Client: Which surface of the target does the nanobody cover?

Consultant: In the models, it covers a patch where beta strands and their adjoining loops meet helices, on a ferrous iron transporter FeoA-like domain-containing protein from Bacillota. All structures here are computer-generated, and their binding effects are predicted rather than measured.

Client: The target sequence is: MALTKLGPGKNCRIKKINAGMMATKRLYEMGLNTGSKIKVVKNDIGPVIVSIYGNKIALGRGLAEKIIVVN

The starting nanobody, 123 residues long, is: EVQLVESGGGLVKPGGSLRLSCAASGFTFSIQFMAWFRQAPGKEREFVSAIDSEGGTHYADSVKGRFTISRDNAKNSLYLQMNSLRAEDTAVYYCAASVLGILNINGTRSLVWGQGTLVTVSS

This is the structural model for those sequences.
């Protein structure tokens, strides 16, 4: 399911990234790649905030919709 | 191709208010996030607040409830209203922009930066 469907406080793993090459490369550099465990910190109105290895990453909703996760 | 210019810094007493502005020029329609960071003397640059192209906001815990980020798309400008200022808010405040829809709150890579504006909170 898309990352935007997962509520705050939930953990998940990245299954697939359907974003453009530059955004995907930047996500990989931050450790957000296939199989990565992340926690949704905020997901209401505005950017989706996730936590990975203690880092907080803000994702625009358009990009977050292209990140497919399993939980 | 995006340029950012901050203004509005100055000296203010504890408990006071200040409004920062950031004017964006160039390919401003490509901006997906705008943000404020700050850097106190001898410390690393830290995240303050961000706003996305749809108006969604996020704040660092240390400023939540006291600072308000806003943007004016017609003027390509970003604002930070700072209320209830404390001595620990003293820093150079930087405007930043991201064209990728990604902002590492703990880092500064892949951002376009302004030159900074100094805010001093002192008796």
């Amino acid at each position: 399911m898309a990352l935007t469907k997962l509520g705050p406080g939930k953990n998940c793993r990245i299954k697939k990234i359907n974003a453009g090459m530059m955004a995907t490369k930047r996500l990989y550099e931050m450790g957000l790649n296939t199989g990565s465990k992340i926690k949704v910190v905020k997901n209401d109105i505005g950017p989706v905030i996730v936590s990975i290895y203690g880092n907080k990453i803000a994702l625009g909703r358009g990009l977050a919709e292209k990140i497919i996760v399993v939980n | 191709e995006v340029q950012l210019v901050e203004s509005g810094g100055g000296l203010v007493k504890p408990g006071g208010s200040l409004r920062l502005s950031c004017a964006a020029s160039g390919f401003t329609f490509s901006i997906q996030f705008m943000a404020w960071f700050r850097q106190a003397p001898g410390k690393e640059r830290e995240f303050v607040s961000a706003i996305d192209s749809e108006g969604g906001t996020h704040y660092a815990d240390s400023v939540k409830g006291r600072f308000t980020i806003s943007r004016d798309n017609a003027k390509n400008s970003l604002y930070l209203q700072m209320n209830s200022l404390r001595a620990e808010d003293t820093a150079v405040y930087y405007c930043a922009a991201s064209v990728l829809g990604i902002l590492n709150i703990n880092g500064t890579r892949s951002l376009v930066w302004g030159q900074g504006t100094l805010v001093t909170v002192s008796s």

Numbering runs sequentially along each chain, with no antibody scheme. The first candidate carries D52Y in the binder's CDR2 loop. Is it predicted to bind more strongly or more weakly than the start?

Consultant: More weakly, so the start stays. Neither design has a reliable modelled position on the target, so contacts cannot explain why the large aromatic tyrosine fares worse than the small, charged aspartate.

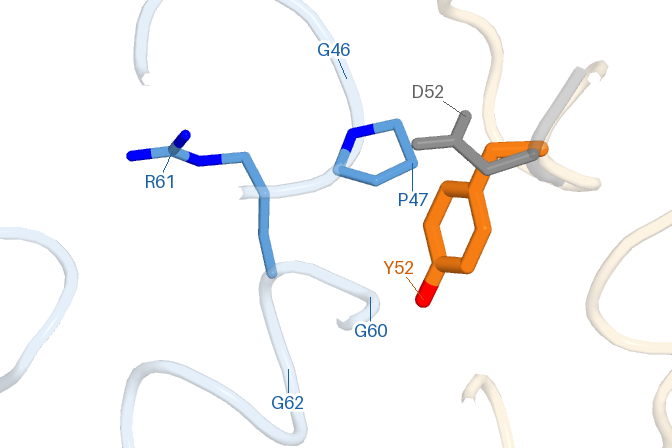
D52Y near target P47, G60 and R61, with the old side chain gray, the new one orange and target residues blue. These views use one predicted model apiece and draw its polar contacts as dashes; some don't hold up in repeat predictions, and the text doesn't count them.

Client: Does I105V, in CDR3, reduce the binder's predicted affinity?

Consultant: Yes, it seems to decrease, and isoleucine stays. Valine keeps the branched hydrocarbon character but is a carbon shorter. With both placements uncertain, no particular lost contact can be blamed.

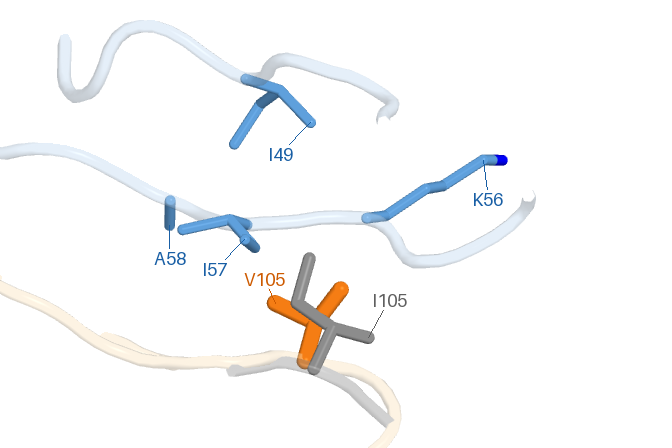
I105V beside target I49, K56, I57 and A58.

Client: Could a larger replacement there, I105Y, weaken the modelled interaction?

Consultant: Yes, it likely does. Again there is no dependable pose to interpret. Both a smaller and a larger side chain fall behind isoleucine, and the start remains the best design so far.

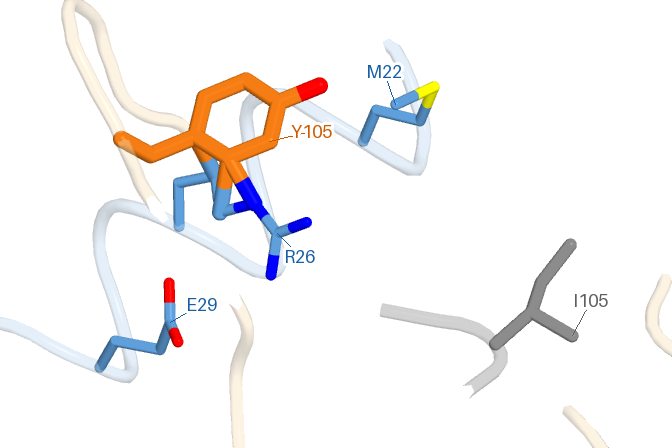
I105Y with target M22, R26 and E29, the old binder superimposed on the new pose.

Client: Is a candidate combining D52W in CDR2 with N104M in CDR3 expected to be a stronger or weaker binder?

Consultant: Weaker, in the prediction, so neither is kept. Both exchange a small polar side chain for a larger, more hydrophobic one. The binding geometry remains unsettled, and their effects cannot be separated.

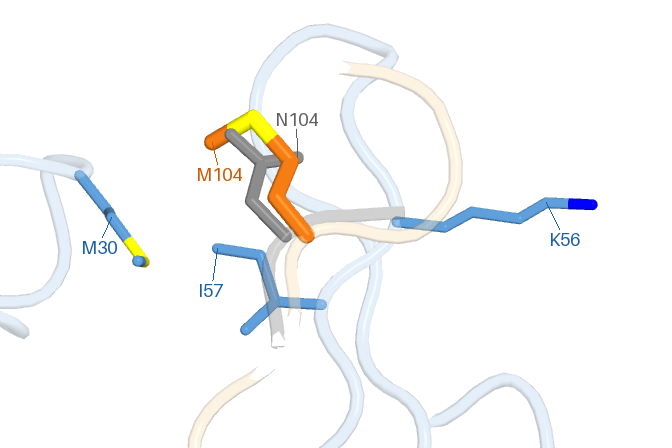
N104M near target M30, K56 and I57.

Client: Do L100G and S110G together, both in CDR3, reduce the predicted affinity?

Consultant: No, computed affinity rises greatly, and both are carried forward. The nanobody now takes a well-defined position on the target, yet neither glycine makes a consistent contact. Glycine has no side chain and permits unusual backbone angles, so the pair may relieve crowding or let the loop bend into a fitting shape. That is an inference, and neither replacement can be credited alone.

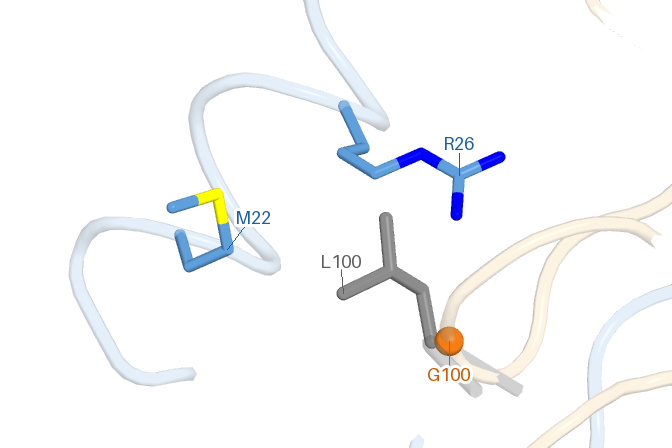
L100G with target M22 and R26.

Client: On that new background, could I105G weaken the modelled interaction?

Consultant: Yes, it likely weakens it severely, and it is dropped. Binder I105 lies against target I49, K56 and A58, while its backbone hydrogen-bonds to that of K56. With glycine, the complex has no reliable arrangement. The isoleucine probably covers a nonpolar patch on the strands and steadies the backbone pairing, a fit that valine and tyrosine may also fail to match.

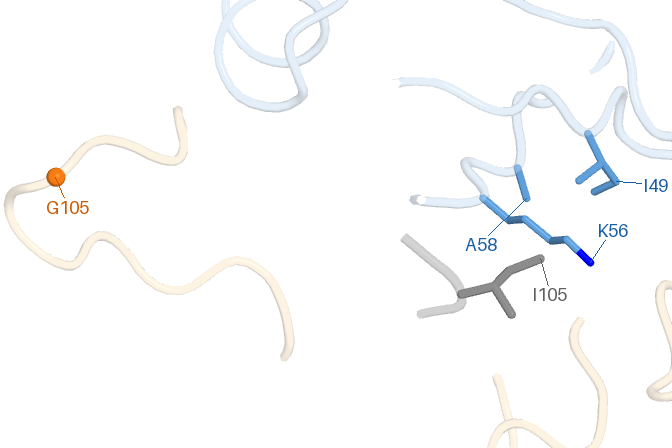
I105G overlaid on the earlier pose, with target I49, K56 and A58.

Client: Is the I102Q candidate, changed in CDR3, predicted to be stronger or weaker than the best design so far?

Consultant: Weaker, so isoleucine remains. Binder I102 nestles among target R26, L27, M30, L59 and L63. Glutamine still reaches R26, M30 and L63 but loses L27 and L59, suggesting that a polar amide suits this largely oily pocket poorly. Elsewhere, binder F33 gains contact with target G60, while binder S98 loses its hydrogen bond to target R26.

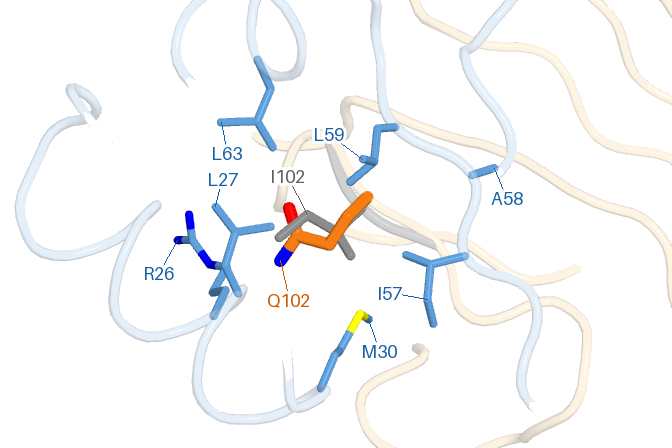
I102Q among target R26, L27, M30, L59 and L63.

Client: Does G101Y, just before that position, reduce the predicted affinity?

Consultant: Yes, it seems to fall sharply, and glycine stays. Binder G101 forms a main-chain hydrogen bond with the backbone of target G60. The tyrosine candidate cannot be placed with confidence, perhaps because its rigid ring is hard to accommodate where the chains approach so closely.

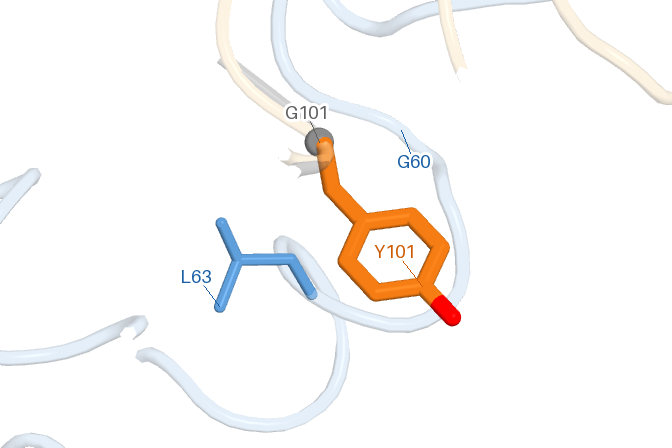
G101Y beside target G60 and L63.

Client: Could N104L, also in CDR3, weaken the modelled interaction?

Consultant: Unlikely; it should strengthen it, and it joins the best design so far. The asparagine touches target M30 and I57, whereas leucine touches M30 and N55. Binder N106 also gains a hydrogen bond to the backbone of target G54 and rests against K56, although the backbone of binder T57 loses its bond to target K42. Leucine may be a better partner for the nonpolar methionine while helping seat the neighboring loop. The earlier N104M came with D52W, so it is no clean test of that idea.

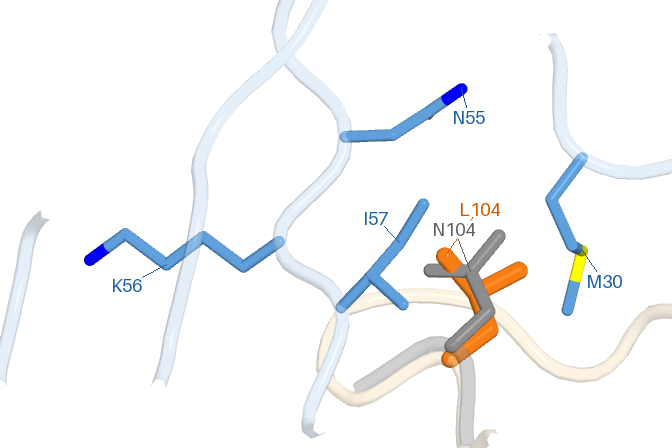
N104L with target M30, N55, K56 and I57.

Client: Is a candidate with the adjacent L103Y expected to be a stronger or weaker binder?

Consultant: Much weaker, by prediction, so leucine is retained. Binder L103 pairs backbone to backbone with target A58, and with tyrosine no dependable pose emerges. Tyrosine could in principle make the same bond, so that contact alone does not explain the loss. Its bulk may disturb the loop.

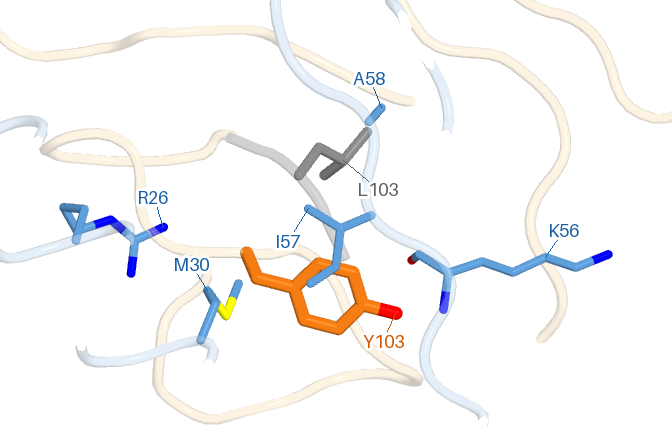
L103Y overlaid on the earlier pose, near target M30, I57 and A58.

Client: Does F33M, in CDR1, reduce the computed affinity?

Consultant: Yes, it seems to drop steeply, and phenylalanine stays. Both side chains contact target P47, A58 and L59, and the visible loss is elsewhere, between binder N106 and target K56. That hardly accounts for so large an effect. Possibly the flat, rigid ring fits against the proline and its neighbors better than a flexible methionine.

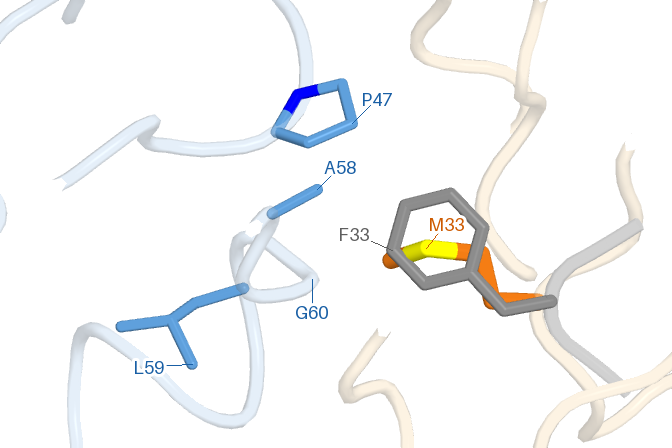
F33M with target P47, A58, L59 and G60.

Client: Could G101Q in CDR3 weaken the modelled interaction?

Consultant: Unlikely; it should stay similar. Glutamine preserves the backbone bond with target G60 and adds contact with target L63. There is evidently room for some side chain here, though the added contact may only offset the loss of glycine's flexibility. The best design so far keeps G101.

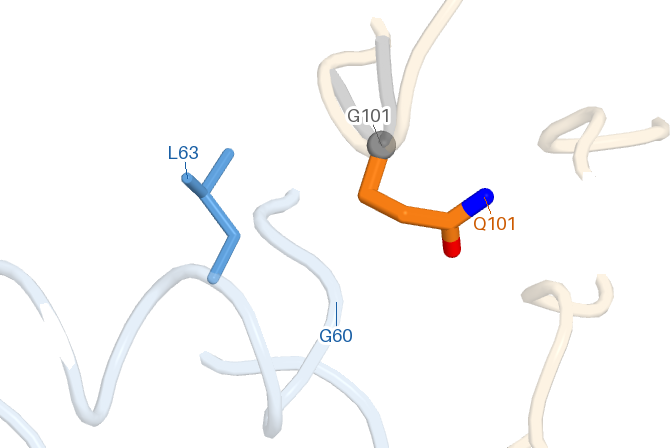
G101Q beside target G60 and L63.

Client: Is the G110R candidate, changed late in CDR3, predicted to bind more strongly or more weakly?

Consultant: Far more weakly, and it is set aside. Binder G110 only grazes target R26, yet with arginine the nanobody's placement becomes uncertain. A long, positive side chain might crowd the loop or repel R26, or the backbone may need glycine's freedom. The contacts do not distinguish these explanations.

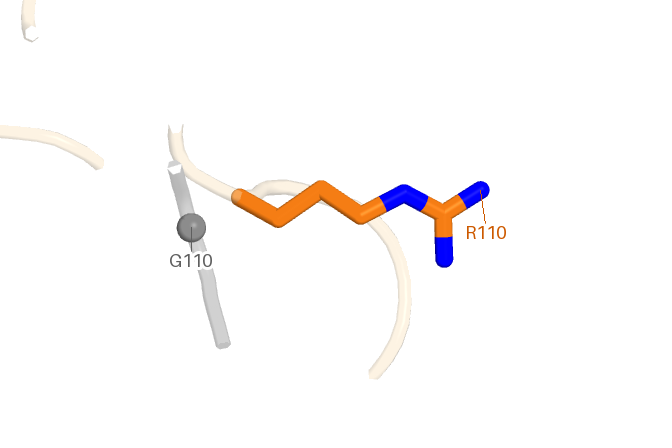
G110R overlaid on the earlier pose, with no target residue near enough to draw.

Client: Do D52V in CDR2 and L103F in CDR3 together reduce the predicted affinity?

Consultant: Yes, it seems to decrease greatly, so neither is adopted. Beforehand, binder D52 sits against target G60 and binder L103 bonds to the backbone of target A58. Afterward, there is no trustworthy pose. An aromatic ring at 103 recalls L103Y, but every candidate altering D52 has also fallen behind, so either replacement or both could be responsible.

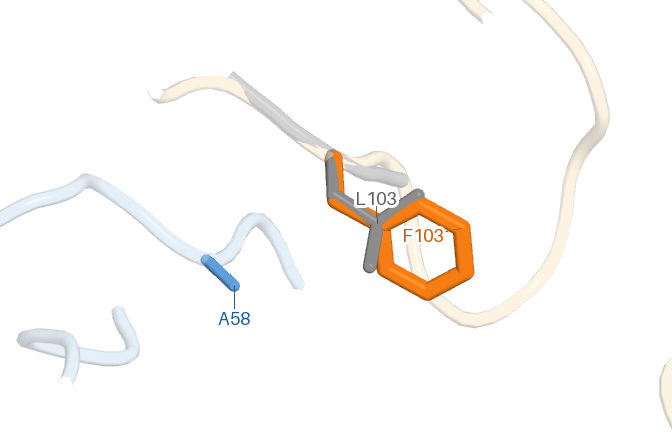
L103F beside target A58.

Client: Could V99G, early in CDR3, weaken the modelled interaction?

Consultant: Unlikely; it is expected to strengthen it, and it is carried forward. Valine both leans on target R26 and hydrogen-bonds to it through the binder backbone. Glycine gives up the packing but keeps the bond, while binder E54 in CDR2 gains a hydrogen bond to the backbone of target R61. Removing the branched side chain may let the loops settle more favorably.

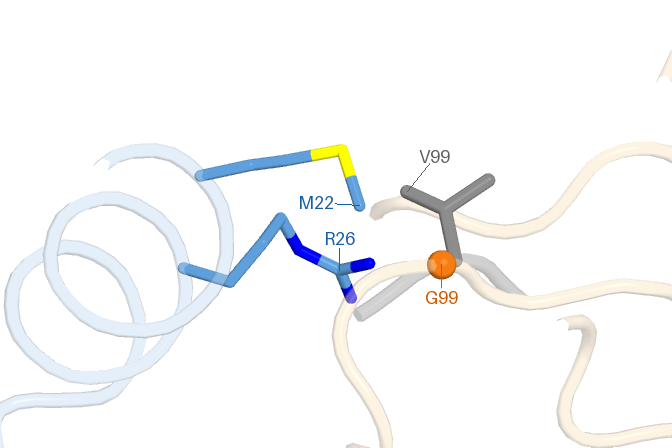
V99G with target M22 and R26.

Client: Is the G101D candidate predicted to be stronger or weaker than the best design so far?

Consultant: Weaker, so glycine stays. Aspartate keeps the backbone bond to target G60 and touches both G60 and L63, but the bond from binder E54 to target R61 disappears. Since neutral glutamine is tolerated here, the cost may come from holding a charge close to the target's backbone and a nonpolar leucine.

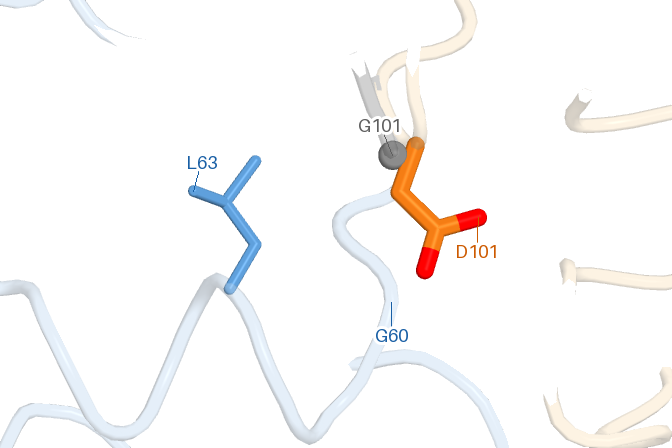
G101D beside target G60 and L63.

Client: Which design ranks highest overall?

Consultant: The one carrying V99G, L100G, N104L and S110G, which is predicted to bind far better than the start and has a confidently modelled interface. Its sequence is: EVQLVESGGGLVKPGGSLRLSCAASGFTFSIQFMAWFRQAPGKEREFVSAIDSEGGTHYADSVKGRFTISRDNAKNSLYLQMNSLRAEDTAVYYCAASGGGILLINGTRGLVWGQGTLVTVSS

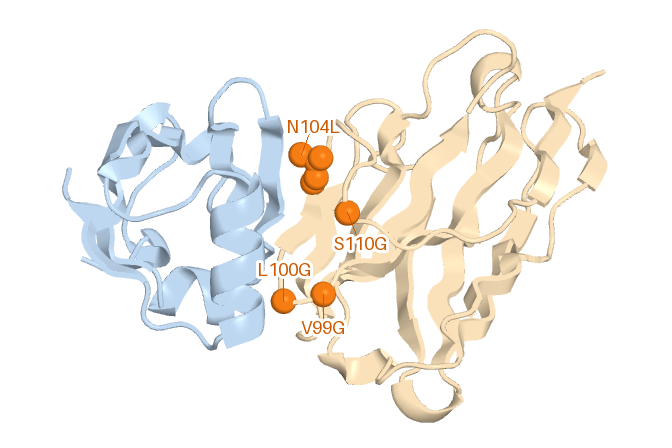
The whole final complex, with the target pale blue, the binder pale orange and side chains that differ from the start as orange spheres.

Client: What does this target want from a binder?

Consultant: The predictions favor a CDR3 that runs along the target's backbone, with binder G101, L103 and I105 hydrogen-bonding to target G60, A58 and K56, respectively. Nonpolar side chains flank that pairing. Isoleucine suits binder position 102, against target L27, L59 and L63, and position 105, over target I49 and A58. Leucine suits 104, beside target M30, and phenylalanine suits 33, against target P47.

Polar contacts surround this core. Binder S98 and the G99 backbone bond to target R26, and binder H58 to target K42. Binder E54 reaches the target backbone at R61 and G62, and binder N106 does so at G54 and K56, though none of these polar side chains is varied here.

The predictions also favor glycine at 99 and, taken as a pair, at 100 and 110, probably for loop shape. They disfavor tyrosine at 52, 101 or 103, aspartate at 101, glutamine at 102, methionine at 33, arginine at 110, and shrinking or enlarging I105. Above all, they favor preserving the backbone pairing and the snug nonpolar contacts on either side of it.